# Mutations in a minibinder against ZapA

The target is the bacterial cell division protein ZapA.

Target sequence: MTEEKRTLKVNIYGTEYPIRGQADVDYILKVADYLDQKMREIDQQLSQKSALKVAILAALNITDELFRNRLEKAELVEKYERKIQELLNLLGDISDSEASVNF

Starting minibinder: MIDDLTNDELKAALKALMTAYNEYYGDEDGGFEFEVDPDSDDEDDLASGFIAVALKYAAKFLRRLNS

The predicted pose of the binder on its target:
Amino acid sequence: MTEEKRTLKVNIYGTEYPIRGQADVDYILKVADYLDQKMREIDQQLSQKSALKVAILAALNITDELFRNRLEKAELVEKYERKIQELLNLLGDISDSEASVNF
Amino acid sequence: MIDDLTNDELKAALKALMTAYNEYYGDEDGGFEFEVDPDSDDEDDLASGFIAVALKYAAKFLRRLNS
Repeated sequence: MTEEKRTLKVNIYGTEYPIRGQADVDYILKVADYLDQKMREIDQQLSQKSALKVAILAALNITDELFRNRLEKAELVEKYERKIQELLNLLGDISDSEASVNF
Repeated sequence: MIDDLTNDELKAALKALMTAYNEYYGDEDGGFEFEVDPDSDDEDDLASGFIAVALKYAAKFLRRLNS
């Protein structure tokens, strides 16, 4: 039985999200702030802005950082890192493709 | 490019990140509940889904930094 759930409204990349969870408020705010910082860093690197693209890139970059800081279950990490690299290649500096992102 | 991805490809990417998280971590550091509909055809819902998954991964990453 879930005892206590906290709902906080946090601003992430200009949009308010209701975050439910059992983590304390300080941790929730720290996580939201980290994601917001990552999204804004990515936004500065893009020539055209897209909330969807920024969200995708943030998720992939954070996932990649997490997996690169691990030593557990190397087989599993390699499997998902290959998948992540495939997605990053779709987003990254592809020399033979259209680099622009249009809406 | 992301703008060239079909809705089905975006859904597949979101599901892959969710599956990897659940397989590798489960609710280990628990506490974040997000309503994610990876089958939505609405681009804003998909963006919210990626943000929700990113929050889960960020929580794990920050936990490791603070350990």

All structures and all effects on binding described here come from computation, not experiment.

## Y57F

Y57F is predicted to be tolerated, with little change from the starting design. In the binder's second helix, phenylalanine keeps the tyrosine's contacts with target T63 and L66 and also reaches F67, suggesting that the hydroxyl is dispensable. The starting sequence remains the working design.

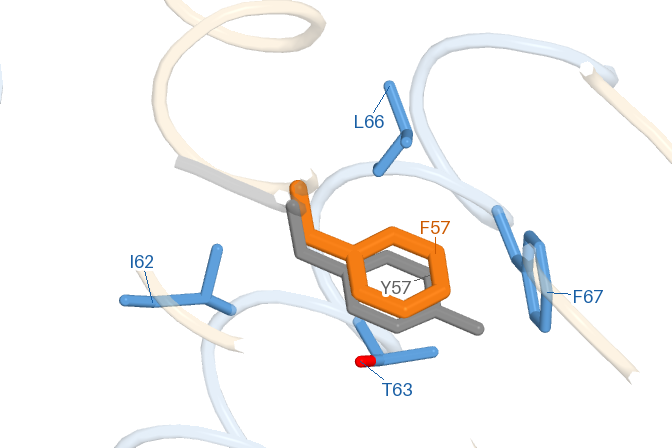
Y57F near target T63, L66 and F67, with the old side chain in gray, the new one in orange and target residues in blue. Throughout, dashed lines are the polar contacts of just the one model drawn; the text goes by what most predictions agree on, which may be fewer bonds.

## A13P and A54L

This design is a far poorer predicted binder and is set aside. Binder A13, in the first helix, lies against target L87, while A54, in the second, meets L35 and A59. The variant cannot be placed reliably on the target. Proline may disrupt the first helix, or leucine may crowd a site suited to alanine.

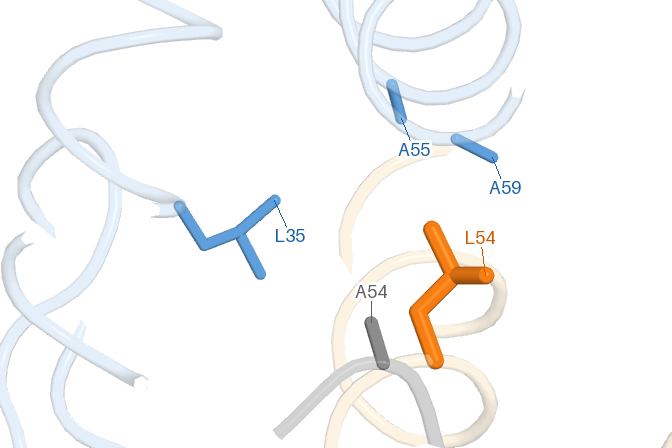
A54L beside target L35, A55 and A59.

## F32K and K60L

The pair underperforms in silico and is dropped. Binder loop residue F32 rests against target Y27, I28 and V31, and K60 in the second helix touches L66. A charge in that hydrophobic loop site is a plausible cost, but the variant's binding mode is uncertain and neither mutation is isolated.

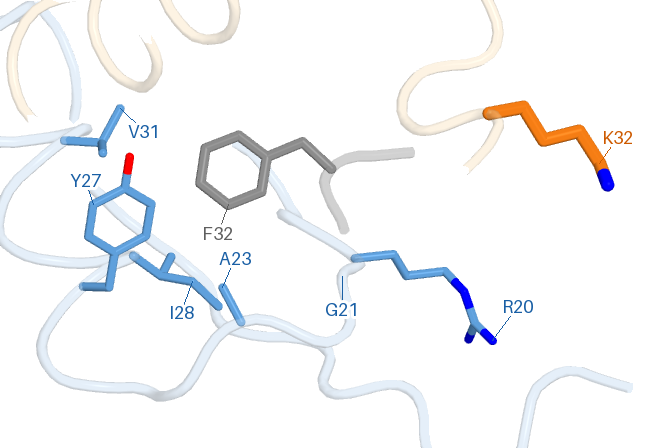
F32K near target Y27, I28 and V31, with the variant superimposed on the earlier design's pose.

## D4L

D4L leaves predicted binding essentially unchanged and is not retained. Neither aspartate nor leucine at this position in the binder's N-terminal loop contacts the target consistently, which probably explains the indifference.

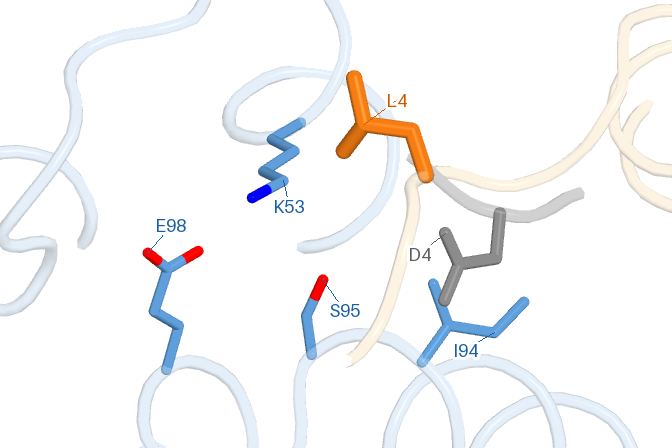
D4L with target K53, I94, S95 and E98.

## D3N, Y24H and E43G

Together these mutations are predicted to be tolerated, and the working design stands. Binder Y24, in the first helix, hydrogen bonds to target R70 and the E72 backbone and touches K73, L76 and V77; histidine keeps only L76. Glycine at binder position 43 gives up target L52, and position 3 makes no lasting contact in either form. The lost interactions appear to matter little.

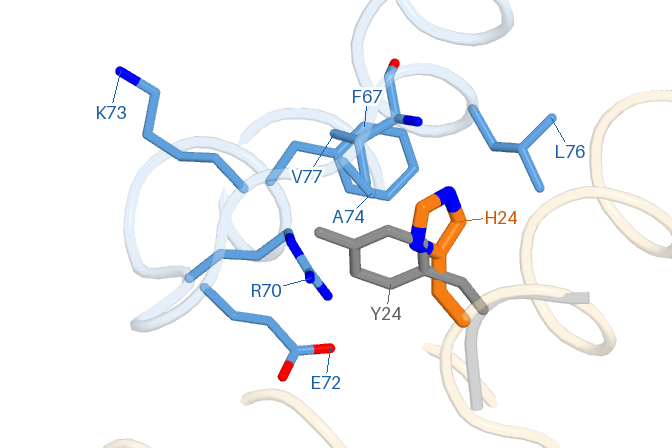
Y24H among target R70, E72, K73, L76 and V77.

## D3W and A54M

This design is expected to be a much weaker binder and is discarded. It yields no dependable model of the complex. Binder D3 has no persistent partner to lose, whereas A54 faces target L35 and A59. Crowding by methionine is the likelier explanation, although an effect of the tryptophan cannot be excluded.

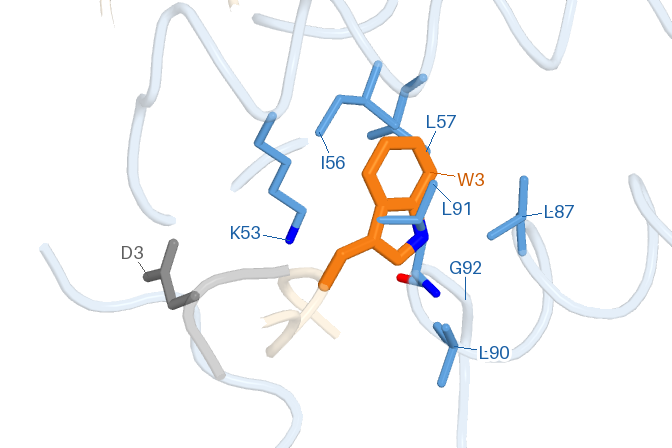
D3W near target K53, I56 and L91, with the variant overlaid on the earlier design's pose.

## A13L

A13L outperforms in silico and becomes the working design. Like alanine, leucine touches target L87, and its larger nonpolar side chain may cover it better while preserving the helix. Elsewhere, binder Y25 switches its hydrogen bond from target R70 to E72, and binder R64 no longer sits close to the like-charged R70. The contacts do not single out a cause.

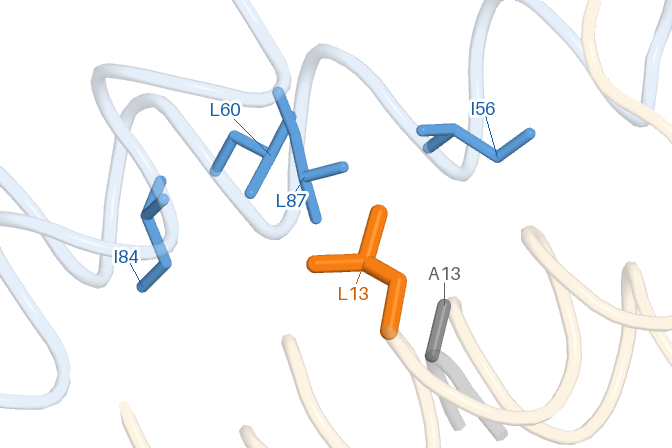
A13L with target I56, L60, I84 and L87.

## F34M, E35D and R64E

This combination is predicted to stabilize the complex greatly, and all three mutations are carried forward. In the binder's central loop, M34 keeps the phenylalanine's contact with target I19 and adds Y17, while D35 forms a salt bridge with target R20 that E35 did not. In the second helix, binder R64 touches target L71 and pairs with E72; glutamate instead pairs with R70 and makes a backbone hydrogen bond to K73.

Better charge matching with the target's arginines is a reasonable inference, but the credit cannot be divided. The gain comes even though binder L13 loses contact with target L87.

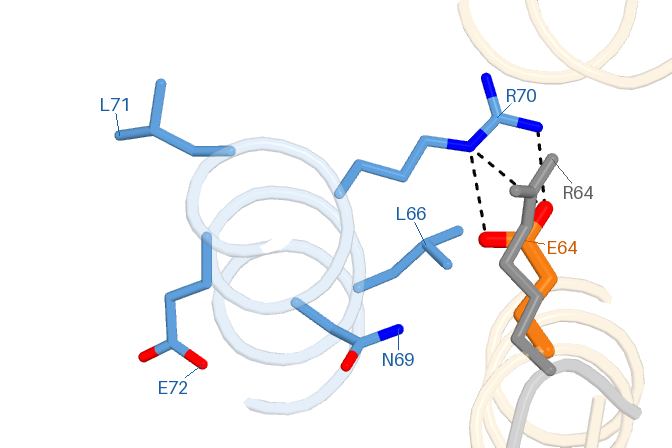
R64E beside target R70, L71 and E72.

## F61L and L65Y

The predicted effect is neutral, so neither mutation is kept. Near the end of the binder's second helix, L61 retains the phenylalanine's contacts with target Y34, E65 and L66 but loses N69. Binder L65 only grazes target N69 and K73, whereas tyrosine lies against N69 and hydrogen bonds to E65. Loss and gain may offset each other.

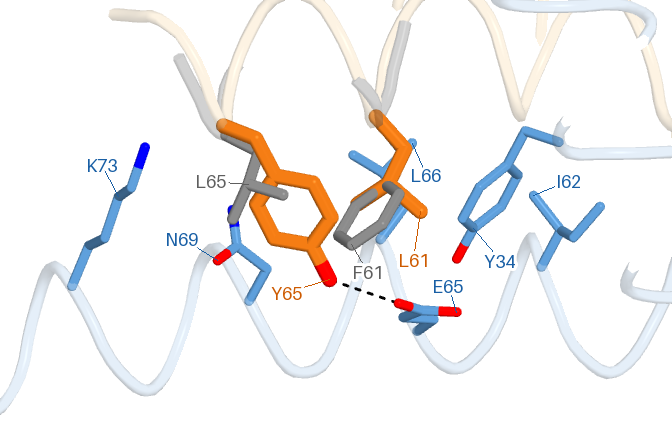
F61L and L65Y with target Y34, E65, L66 and N69.

## K60R

K60R performs much like the working design in silico and is not adopted. Both side chains touch target L66, presumably through their aliphatic portions. Arginine avoids the lysine's close approach to target R70, without evident benefit.

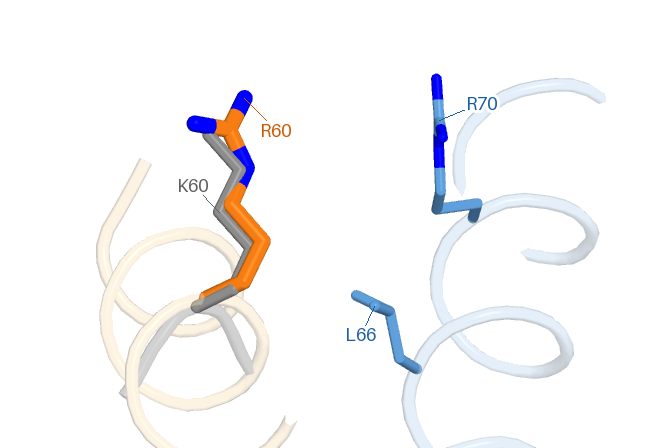
K60R near target L66 and R70.

## G30P and F61Y

This variant is a better predicted binder and becomes the working design. Binder loop residue G30 brushes target A23, and proline adds only a glancing contact with Y27. Binder Y61 keeps the phenylalanine's partners, target Y34, E65, L66 and N69. These contacts explain little. Proline may stiffen the loop, or the hydroxyl may suit a partly polar site, but neither is tested alone.

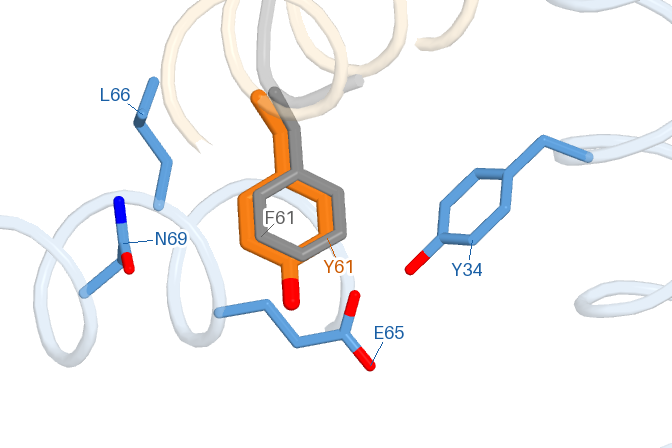
F61Y among target Y34, E65, L66 and N69.

## F32L and E33D

These loop mutations are predicted to be tolerated but bring no gain and are not retained. Binder F32 contacts target I19, Y27 and I28, whereas leucine meets V31. Binder D33 preserves the glutamate's salt bridge and backbone hydrogen bond with target R20. A hydrophobic residue followed by an acidic one seems to suffice here.

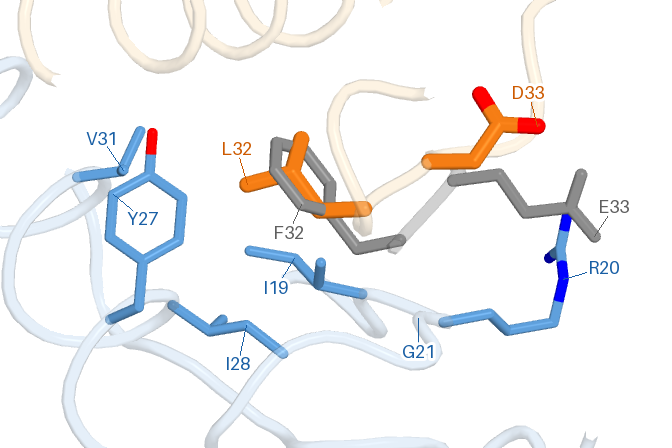
F32L and E33D with target I19, R20, Y27, I28 and V31.

## L10Y, A58W and S67Y

The combination is predicted to be highly damaging and is rejected. In the binder's first helix, Y10 settles against target L52 and I56, which leucine only skims. In the second, W58 adds target V31 to the alanine's contacts with Y34 and I62. Binder Y67 loses the serine's hydrogen bonds to target K73.

Binder Y24 and Y25 also lose their interactions with target R70. Tryptophan may wedge the helix out of position, although any of the mutations could contribute.

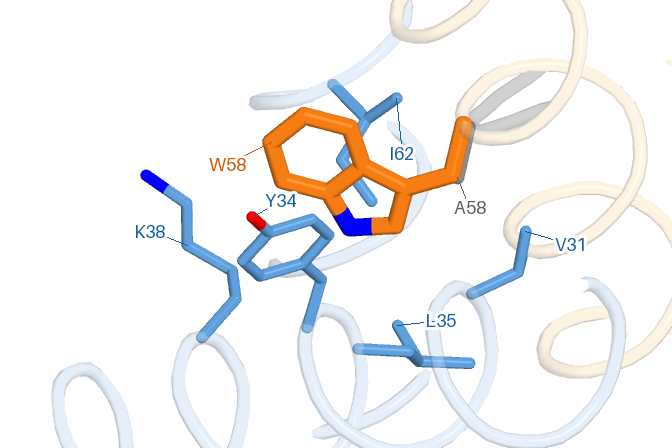
A58W near target V31, Y34 and I62, with the old binder superimposed on the new pose.

## F50Y, A54W and K60E

This design is expected to be a far weaker binder, and the working design is unchanged. Binder F50 occupies a nonpolar patch of target L52, A55 and I56; A54 faces L35 and A59; and K60 touches L66 close to R70. No trustworthy arrangement emerges for the variant. As with leucine and methionine, tryptophan at 54 points to a lack of room, though burying a hydroxyl at 50 could also be costly.

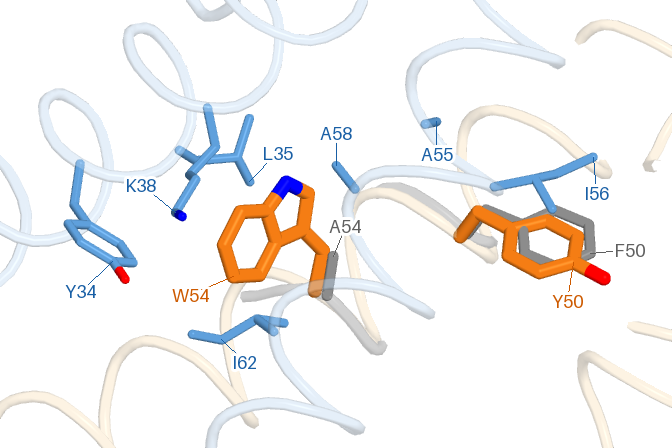
A54W and F50Y with target L35, A55 and I56.

## M34R

M34R is predicted to destabilize the complex and is dropped. Arginine keeps the methionine's contacts with target Y17 and I19 and adds P18, including a hydrogen bond to its backbone. The added contacts evidently do not compensate, perhaps because a positive charge fits poorly on a hydrophobic strand surface next to target R20.

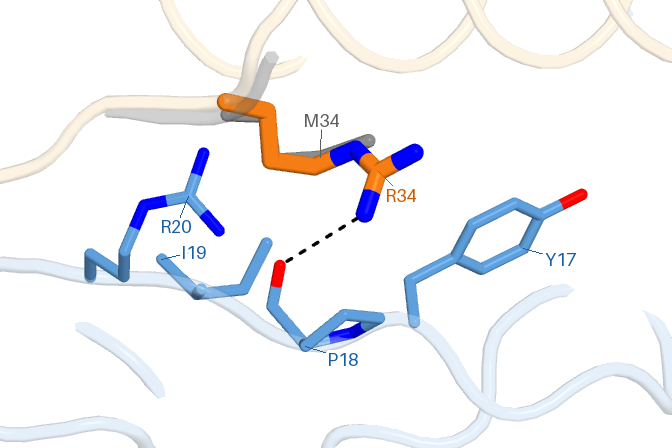
M34R against target Y17, P18, I19 and R20.

## Y24E, Y57F and K60R

These mutations make little predicted difference and are not kept. Binder E24 exchanges the tyrosine's backbone hydrogen bond to target R70 for a salt bridge with it and a contact with F67. Binder F57 again adds target F67 to T63 and L66, and R60 still touches L66. The new salt bridge may add little because binder E64 pairs with R70 already.

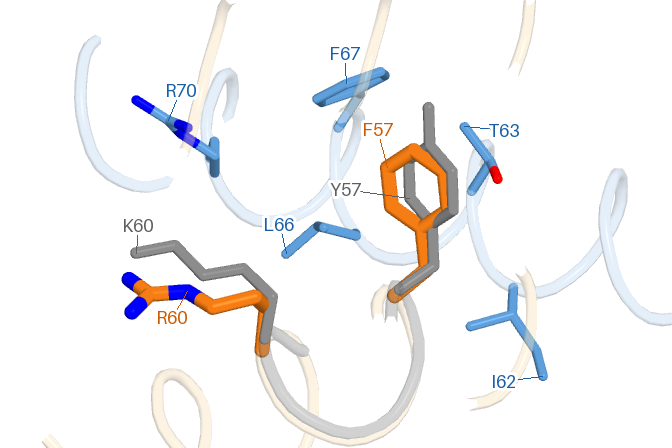
Y57F and K60R with target T63, L66, F67 and R70.

## The resulting design and the preferences of ZapA

The best design carries A13L, G30P, F34M, E35D, F61Y and R64E. It is a far better predicted binder than the starting sequence, and its interface is modelled with confidence.

Final sequence: MIDDLTNDELKALLKALMTAYNEYYGDEDPGFEMDVDPDSDDEDDLASGFIAVALKYAAKYLRELNS

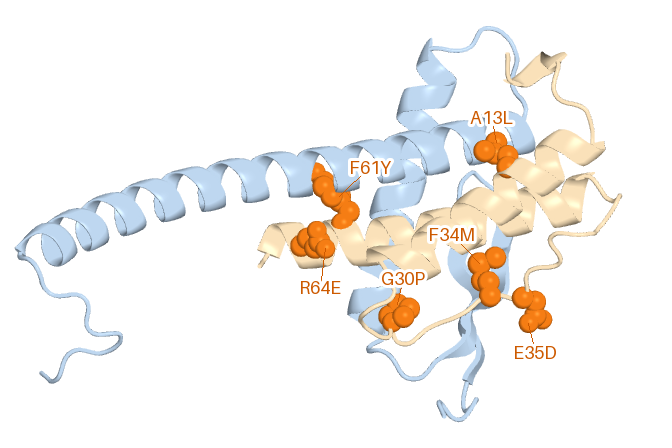
The final complex, with the target in pale blue, the binder in pale orange and side chains that differ from the start as orange spheres.

The predictions favor a hydrophobic face on the binder's second helix. Binder F50, I51 and L55 cover target residues including I12, L35, A55 and I56, while an aromatic residue at 57 and Y61 flank target L66. Alanine appears preferable at binder positions 54 and 58: every design that enlarges either fares much worse, although always alongside other mutations.

In the central loop, the models favor nonpolar side chains at binder positions 32 and 34, and acidic ones at 33 and 35 facing target R20. Glutamate at 64 similarly complements target R70. Leucine at 13 is predicted to be advantageous, as is proline at 30 together with tyrosine at 61, while positions 4, 24 and 43 appear permissive. The predictions argue against bulk at 54 and 58, against positive charge at 34 and possibly 32, and, more tentatively, against proline within the first helix.